Biochemist: I keep coming back to a tryptophan on this target, a broad aromatic side chain sitting on a helix in the middle of the site. The protein is a pentatricopeptide repeat-containing protein from Pentapetalae, possibly one domain of it, and this family is known for helical repeats that bind RNA. Here is the target: MHARCGEMRFARKAIGLFMEMGEEGFEPDEMTLVSVLGACGDLGDLGLGRWVDWFVVDKKMEVNSYVGSALIDMYGKCGDLISARRVFDSMPNKDVVTWNAFITG
The starting binder is an antibody Fv, heavy chain then light chain: VH: QVQLQQSDAELVKPGASVKISCKASGYTFTSYSIHWAKQKPEQGLEWIGYISPSDGETKYNEKFKGKATLTADKSSSTAYMQLNSLTSEDSAVYFCKRSFQKHWGQGTTLTVSS VL: DIQMTQSPASLSVSVGETVTITCRASENIDSMLAWYQQKQGKSPQLLVYAASYLADGVPSRFSGSGSGTQYSLKINSLQSEDFGSYYCQHLYDLPLTFGGGTRLEIK

Computed backbone of the complex, before any changes:
Amino acid sequence: MHARCGEMRFARKAIGLFMEMGEEGFEPDEMTLVSVLGACGDLGDLGLGRWVDWFVVDKKMEVNSYVGSALIDMYGKCGDLISARRVFDSMPNKDVVTWNAFITG
Amino acid sequence: QVQLQQSDAELVKPGASVKISCKASGYTFTSYSIHWAKQKPEQGLEWIGYISPSDGETKYNEKFKGKATLTADKSSSTAYMQLNSLTSEDSAVYFCKRSFQKHWGQGTTLTVSS
Amino acid sequence: DIQMTQSPASLSVSVGETVTITCRASENIDSMLAWYQQKQGKSPQLLVYAASYLADGVPSRFSGSGSGTQYSLKINSLQSEDFGSYYCQHLYDLPLTFGGGTRLEIK
Repeated sequence: MHARCGEMRFARKAIGLFMEMGEEGFEPDEMTLVSVLGACGDLGDLGLGRWVDWFVVDKKMEVNSYVGSALIDMYGKCGDLISARRVFDSMPNKDVVTWNAFITG
Repeated sequence: QVQLQQSDAELVKPGASVKISCKASGYTFTSYSIHWAKQKPEQGLEWIGYISPSDGETKYNEKFKGKATLTADKSSSTAYMQLNSLTSEDSAVYFCKRSFQKHWGQGTTLTVSS
Repeated sequence: DIQMTQSPASLSVSVGETVTITCRASENIDSMLAWYQQKQGKSPQLLVYAASYLADGVPSRFSGSGSGTQYSLKINSLQSEDFGSYYCQHLYDLPLTFGGGTRLEIK
């Protein structure tokens, strides 16, 4: 219960910081995106997860195994297997973590 | 501080073309798309399309294909929308907006009149 | 195209009242919805993104909710500065269509 409560507050804080960074003109890095996507998955927040996915596409970021796996995991936790498949298919490099995230979805 | 400064109001004749500018500051211009919207007086908003300044990719609402052309100039951090073959139906306020931003450009009023 | 049906088109209310504005999407948009406020003669400003997250600086009397095809914006204890027009927009698929708008007027 305590870990879960702290996890939810950390998730909401990470999301807030992500949006504030964009408004201030700063660019979030991969670590920030992975954290936010993890938060979206933990909260079951598909809308915000798609918002972050669109951010990745908008910035023309290469979907590497870190960001890609985080997206796949987020979509899987939110029950959107079609989007998880789309992300998986778009990745230039797929490692074991990427394959496991997709299969468990 | 992110700002989008649009060009001044335009009064033009039917059949002409106009190019509206949207100068961005306070962020890396190539990092975010610029969207455009149209608002006729006392009416709602219509999404026109966007441009990604990093590679010039554009997407348009089909309603505005052939009417609007979106471009961007990285060296001046300025996005442009050209409107062709103007008619009175094009009279509106046009807004630019950066993706993932609270504030829009201030708007550019276009009046098409004989 | 996904159509956004926004209601009501206009509403006359007094300061201190609570207002609810709704948007219905013609198909599921998975909470990919934004709300904007536009004061007379000004450009729109983002109020809510991802259906329920307040933009920076937006007072807590505003709240967004909904999922699937049904979404709402609620304004508790309405203030004089809240009068103006409100628009929803989906960001799920191209084209990114807006709702028809709601004009909120002082009674």

Structural biologist: That tryptophan is W51. W54 and F55 are close by, with M19 and L48 adding to the greasy surface. Around it lie charged residues: E23, E27 and D58 are acidic, while R50, K59 and K60 are basic. I'll write binder residues with H: or L: and target residues with no prefix, numbering each chain sequentially as shown. Everything here is computed, not measured: models generate the interfaces, and the binding outcomes are predicted from them.

Biochemist: The start is our first running best. True or false: with H:S33K, H:S99R and H:F100Y, the binder no longer binds the target as well?

Structural biologist: True; it is predicted to bind far less well. H:S33, in CDR-H1, hydrogen-bonds to D58 through both backbone and side chain, and H:S99, in CDR-H3, also bonds to D58. H:F100, next door, lies against W51, W54, F55 and D58. The mutant interface isn't modelled confidently enough to read new contacts. Long lysine and arginine side chains may simply be too bulky where small serines fit, but the three mutations can't be separated.

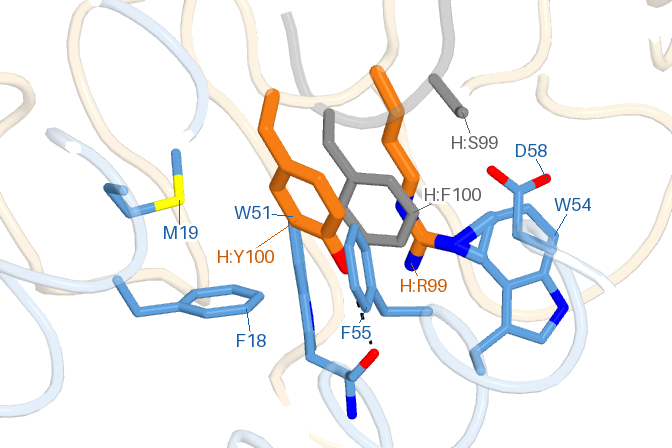
Close-up of H:F100Y and H:S99R, with the old side chains gray, the new ones orange and target residues F18, M19, W51, W54, F55 and D58 blue. In every panel, a dashed line is a polar contact in that particular model; the text follows the consensus of the predictions, so the two can differ.

Biochemist: Would H:F100Y with L:D30G be a step backward for this binder?

Structural biologist: Yes, binding is predicted to worsen. L:D30, in CDR-L1, makes a salt bridge with R50, though it also sits near the like-charged D80. Glycine has no side chain, so it can't keep that salt bridge, which probably costs something. The tyrosine's share is unclear, because this candidate has no reliable modelled pose either.

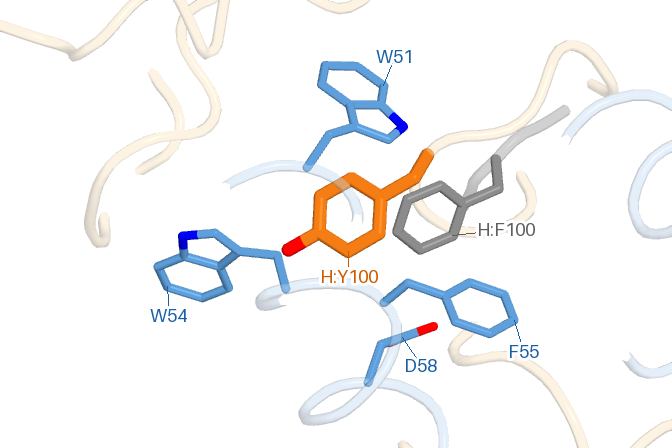
Close-up of H:F100Y, with target residues W51, W54, F55 and D58.

Biochemist: If H:Q101F and L:Y53W were made, would binding to the target suffer?

Structural biologist: No, binding is predicted to improve greatly, and both mutations are carried forward. H:Q101, in CDR-H3, only grazes E23; phenylalanine there reaches M19, G22, E23 and F55. L:Y53, in CDR-L2, touches I15, D45 and L48 and hydrogen-bonds to D45. Tryptophan keeps that bond and adds R12 and L43. H:Y32 and H:T28 also gain contacts with E27. More aromatic surface over greasy residues is a likely reason, though the pair was tried only together.

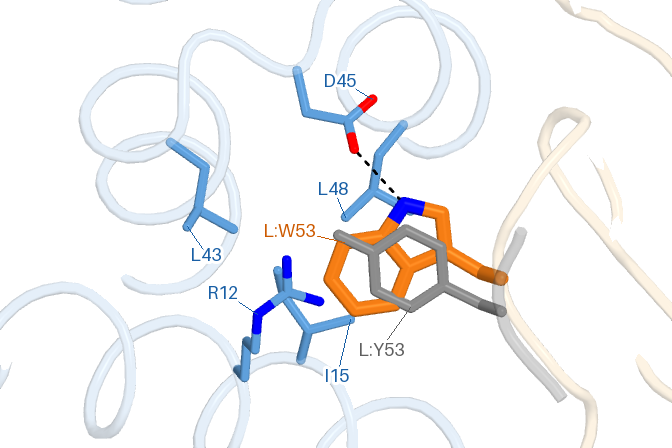
Close-up of L:Y53W, with target residues R12, I15, L43, D45 and L48.

Biochemist: True or false: with H:S99I, H:F100V and L:Y49I, the new running best loses binding?

Structural biologist: True; a large loss is predicted. In the running best, H:F100 covers F18, M19, W51, W54 and F55, while L:Y49, a framework residue, rests on M19, L48 and W51. H:S99 still bonds to D58. Isoleucine can't make that side-chain hydrogen bond, and two aromatic rings are gone, which may weaken the grip on the tryptophans. The mutant contacts themselves can't be trusted.

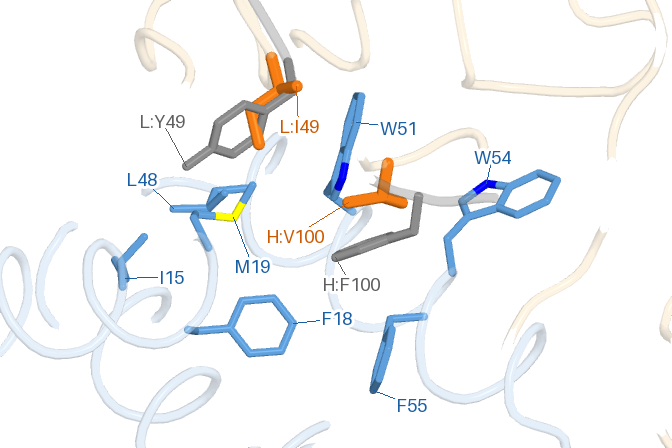
Close-up of H:F100V and L:Y49I, with target residues I15, F18, M19, L48, W51, W54 and F55.

Biochemist: Leave H:S99 alone, then. Would H:F100V and L:Y49I by themselves be a step backward?

Structural biologist: Yes, and a big one by prediction. So H:S99I isn't needed for a large drop. Both mutations swap an aromatic ring for a smaller aliphatic side chain, and losing that surface beside W51 is a plausible cause. Again the model gives no dependable mutant pose, and it doesn't show which of the two matters more.

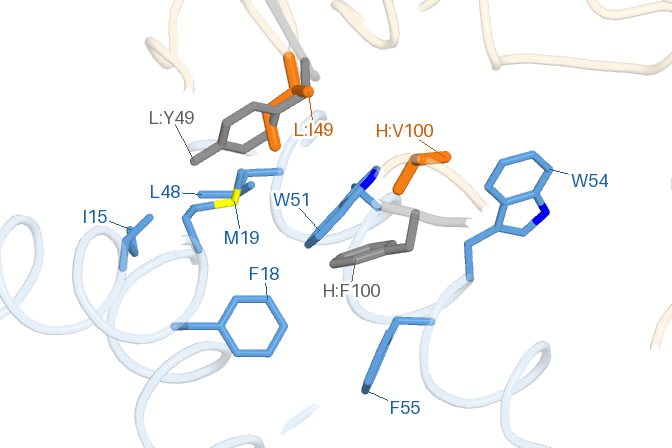
Close-up of H:F100V and L:Y49I without H:S99I, with target residues I15, F18, M19, L48, W51, W54 and F55.

Biochemist: Next come H:Y32F in CDR-H1, H:S52H in CDR-H2 and L:S31G in CDR-L1. If they were made, would binding suffer?

Structural biologist: No, it is predicted to improve, and all three join the running best. H:Y32 hydrogen-bonds to E27 and touches E27, F55 and K59; phenylalanine gives up E27 but keeps F55 and K59. H:S52 hardly meets K60, whereas histidine bonds to the backbone of D58 and contacts D58 and K60. L:S31 and its glycine replacement both just brush G47. Histidine's larger, polar side chain may outweigh the lost E27 contacts, but no candidate tests it alone.

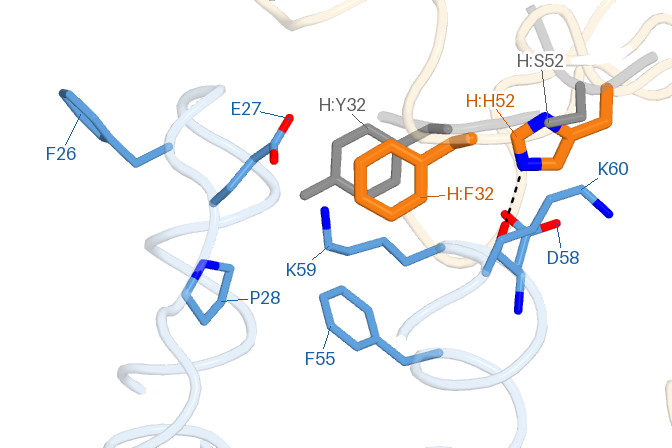
Close-up of H:Y32F and H:S52H, with target residues F26, E27, P28, F55, D58, K59 and K60.

Biochemist: True or false: with H:S31G, H:S54A and L:Y49D, the binder no longer matches the running best?

Structural biologist: True; it is predicted to bind far less well. H:S31, in CDR-H1, loses its hydrogen bond to E27 and is left with glancing contacts. H:S54, in CDR-H2, goes from a slight touch on K60 to nothing steady. L:Y49D still touches W51 and hydrogen-bonds to it, but drops M19 and L48. A charged aspartate probably suits that greasy patch poorly. H:F100 and H:F101 pick up some contacts, which evidently don't rescue the prediction.

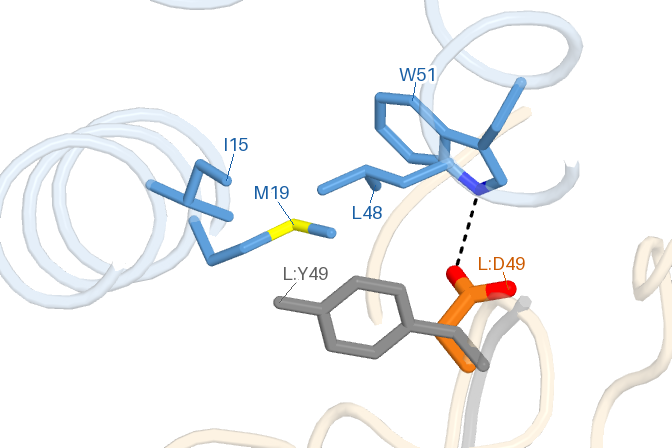
Close-up of L:Y49D, with target residues I15, M19, L48 and W51.

Biochemist: Would H:Y27L and L:W53F be a step backward?

Structural biologist: Yes, binding is predicted to worsen. H:Y27, in CDR-H1, rests on G25, and leucine merely grazes it. L:W53 touches R12, I15, L43 and L48 and hydrogen-bonds to D45; phenylalanine keeps only R12 and L48. Phenylalanine has no polar group to bond with D45 and is smaller than tryptophan, so this swap may account for part of the loss.

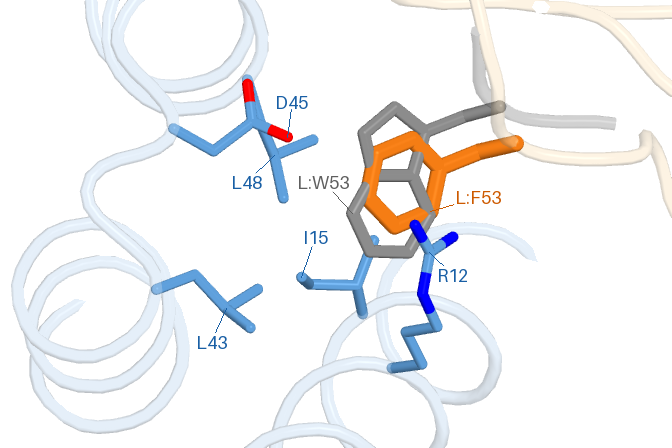
Close-up of L:W53F, with target residues R12, I15, L43, D45 and L48.

Biochemist: Suppose L:W53F comes with H:F100V and L:A55L, the last also in CDR-L2. Would binding suffer?

Structural biologist: Yes, severely, according to the prediction. H:V100 holds on to W51 and W54 but loses F18, M19 and F55. L:F53 touches I15, D45 and L48, without the hydrogen bond. L:A55 has no steady target contact, while leucine reaches E23. That gain puts a greasy side chain against an acid, so it probably offers little compensation for the lost aromatic surface.

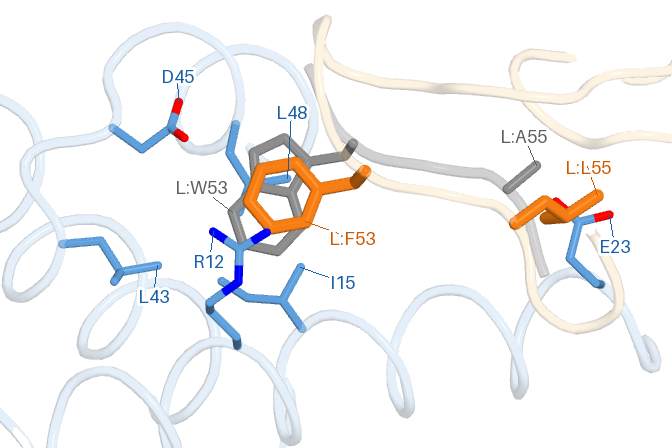
Close-up of L:W53F and L:A55L, with target residues R12, I15, E23, L43, D45 and L48.

Biochemist: True or false: with H:D55S and H:F100G, the binder falls behind the running best?

Structural biologist: True, and far behind by prediction. H:D55, in CDR-H2, contacts K60 and forms a salt bridge with it. Serine is uncharged, so that salt bridge can't survive, and glycine removes the whole ring at H:100. Either loss could hurt; the model can't place the mutant confidently or divide the blame.

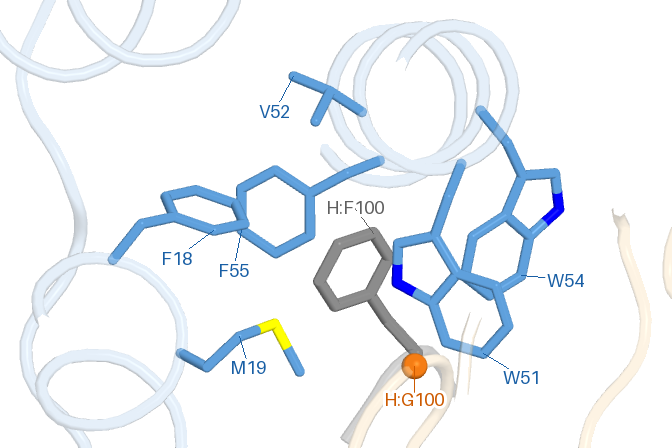
Close-up of H:F100G, with target residues F18, M19, W51, V52, W54 and F55.

Biochemist: Would H:S99I with L:Y49I be a step backward, if H:F100 stays?

Structural biologist: Yes, the prediction is worse binding, though not a collapse. H:S99I loses the hydrogen bond to D58 and finds no steady contact in return. L:I49 keeps M19 and W51 but lets go of L48. H:F100 gains a contact with D58. Trading a polar side chain for a greasy one beside an acid is a likely part of the cost.

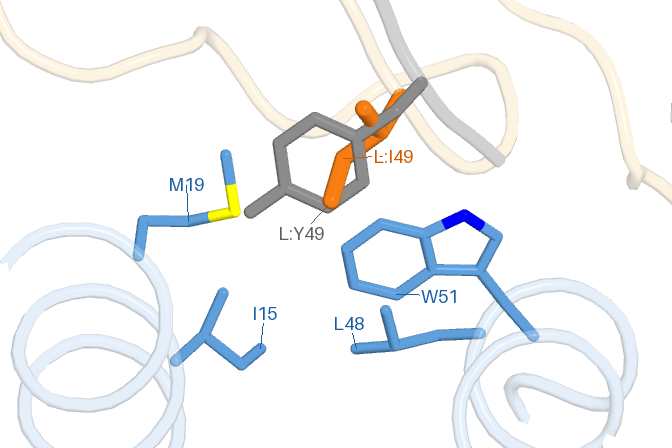
Close-up of L:Y49I, with target residues I15, M19, L48 and W51.

Biochemist: And if H:F100V and L:W53F were made without L:A55L, would binding suffer?

Structural biologist: Yes, heavily, by prediction, so the leucine isn't needed for a large loss. H:V100 again keeps only W51 and W54. L:F53 retains R12, I15 and L48 but loses L43 and the bond to D45. H:Y27 also lets go of G25, and L:Y49 of L48. Less aromatic surface on both chains is the simplest reading.

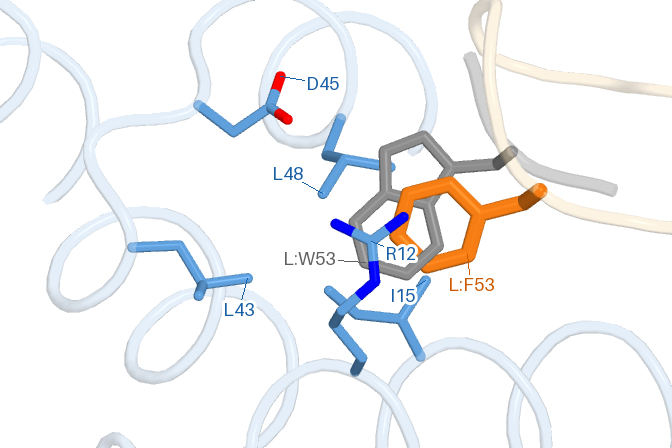
Close-up of L:W53F, made together with H:F100V, with target residues R12, I15, L43, D45 and L48.

Biochemist: True or false: with H:S31M and H:S54L, the binder binds less well than the running best?

Structural biologist: True; the predicted loss is large. H:M31 still touches E27 but no longer hydrogen-bonds to it, and H:L54 gains contact with K60. H:F32 loses K59. Greasy side chains facing charged residues are probably a poor match, even where they add contact.

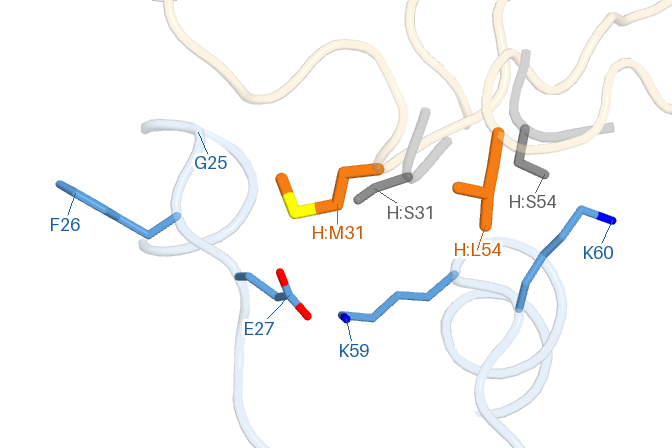
Close-up of H:S31M and H:S54L, with target residues G25, F26, E27, K59 and K60.

Biochemist: H:F32Y restores the original tyrosine, and L:L91I changes CDR-L3. Would the pair be a step backward?

Structural biologist: Yes, binding is predicted to worsen. H:Y32 keeps K59 but loses F55, and here it doesn't regain E27. L:I91 touches W51 and W54 just as leucine does, while L:M32 drops W51. The more polar tyrosine may suit the spot beside F55 less well, but the isoleucine could contribute too.

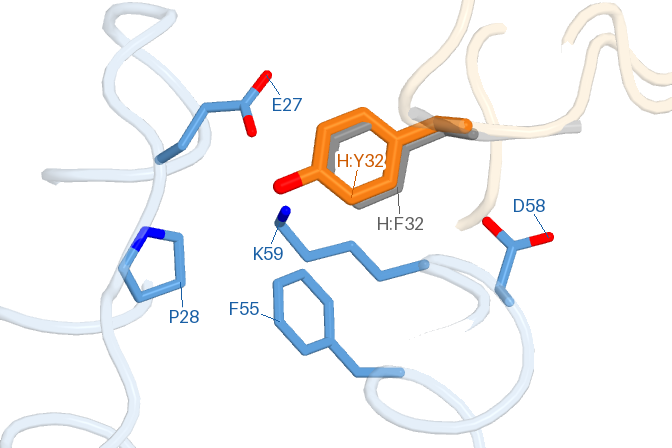
Close-up of H:F32Y, with target residues E27, P28, F55, D58 and K59.

Biochemist: If H:F100V, L:Y49I and L:W53F were all made, would binding suffer?

Structural biologist: Yes, it is predicted to weaken. H:V100 holds only W51 and W54, L:I49 loses L48, and L:F53 loses R12, L43 and the D45 bond while gaining G16. L:A50 adds G47. Three aromatic side chains shrink at once, which fits a loss. Yet the drop is smaller than with H:F100V and L:W53F alone, and the contacts don't explain why.

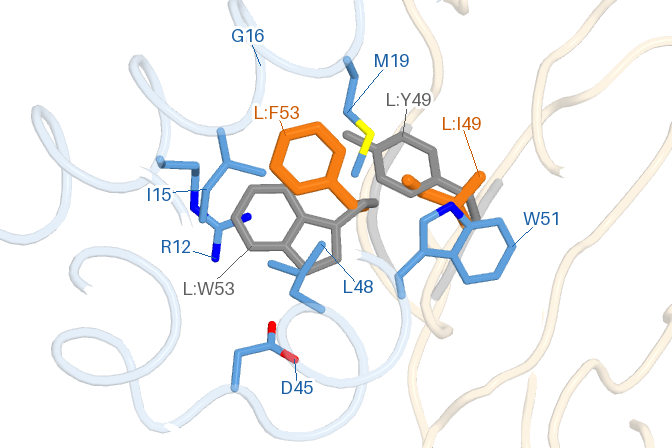
Close-up of L:W53F and L:Y49I, with target residues R12, I15, G16, M19, D45, L48 and W51.

Biochemist: True or false: with H:Y27L, H:S99I and H:F100V, the binder no longer binds as well as the running best?

Structural biologist: False; it is predicted to bind about equally well, so the running best stays. H:L27 only skims G25. H:I99 swaps its bond to D58 for contact with W54, and H:V100 touches W54 and makes a backbone hydrogen bond to W51. H:F32 loses F55 and K59, but H:V2 gains E24 and H:F101 gains F18. Greasy contact with W54 may offset some losses. H:F100V therefore isn't damaging in every setting.

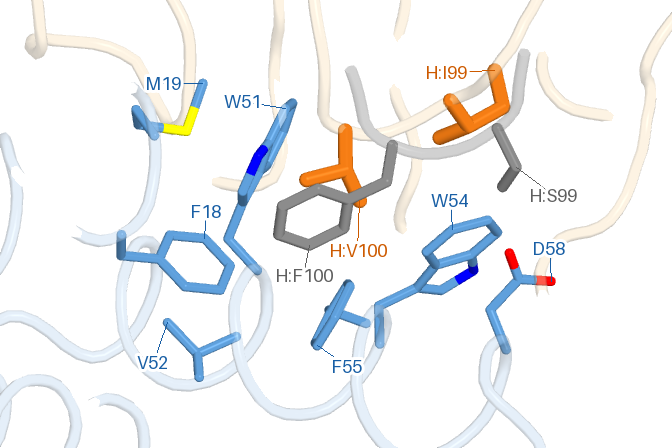
Close-up of H:F100V and H:S99I, with target residues F18, M19, W51, V52, W54, F55 and D58.

Biochemist: Would H:F100G and H:F101G be a step backward?

Structural biologist: Yes, a long one by prediction. H:G100 barely meets E23, W51 and W54, and H:G101 has no steady contact, so M19, G22, E23 and F55 lose what H:F101 gave them. H:S33 also loses its backbone bond to D58. New contacts from H:F32 to G25 and H:S99 to W54 are small change. Removing two adjacent aromatic rings is a likely cause.

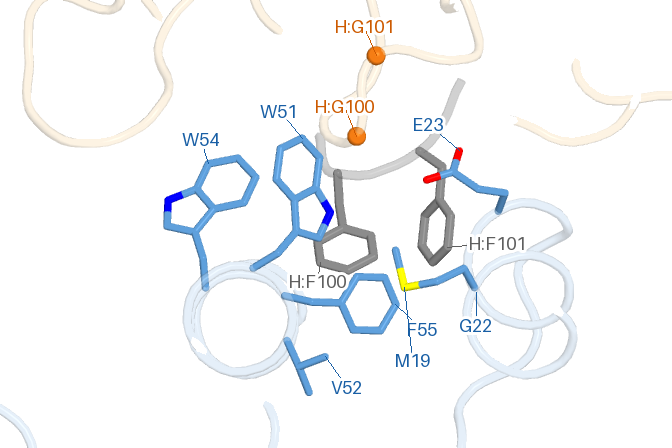
Close-up of H:F100G and H:F101G, with target residues M19, G22, E23, W51, V52, W54 and F55.

Biochemist: So which design finishes as the overall best?

Structural biologist: The one carrying H:Y32F, H:S52H, H:Q101F, L:S31G and L:Y53W. It is predicted to bind far better than the start, with moderate confidence in its interface. Its sequence: VH: QVQLQQSDAELVKPGASVKISCKASGYTFTSFSIHWAKQKPEQGLEWIGYIHPSDGETKYNEKFKGKATLTADKSSSTAYMQLNSLTSEDSAVYFCKRSFFKHWGQGTTLTVSS VL: DIQMTQSPASLSVSVGETVTITCRASENIDGMLAWYQQKQGKSPQLLVYAASWLADGVPSRFSGSGSGTQYSLKINSLQSEDFGSYYCQHLYDLPLTFGGGTRLEIK

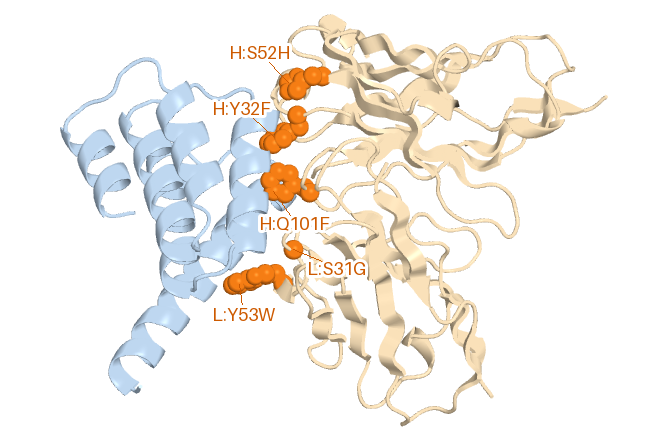
The whole final complex, with the target pale blue, the binder pale orange and the side chains that differ from the start shown as orange spheres.

Biochemist: What does this target want from a binder?

Structural biologist: The predictions favor aromatic side chains over the greasy centre. H:F101 covers M19 and F55, and L:W53 reaches from R12 to L48 while bonding to D45. Phenylalanine at L:53 appears only in losing combinations. Keep L:Y49 too: isoleucine and aspartate there always accompany a loss. H:F100 has the broadest contact with the tryptophans, and glycine there goes with large losses, but valine once holds steady, so its importance depends on its neighbours.

Biochemist: And around the edges?

Structural biologist: Match charge and polarity. H:D55 and H:E57 suit K60, and L:D30 suits R50. Small, polar H:S31 suits E27; both glycine and methionine there come with large losses. H:S33 and H:S52H offer polar contacts to D58. H:S99 does as well, though isoleucine is tolerated in one combination. At H:32, phenylalanine looks better than tyrosine. Avoid bulky replacements for the serines facing D58, greasy ones facing E27 or K60, and a charge at L:49. Since every candidate combines mutations, these are leanings for single positions, not proofs.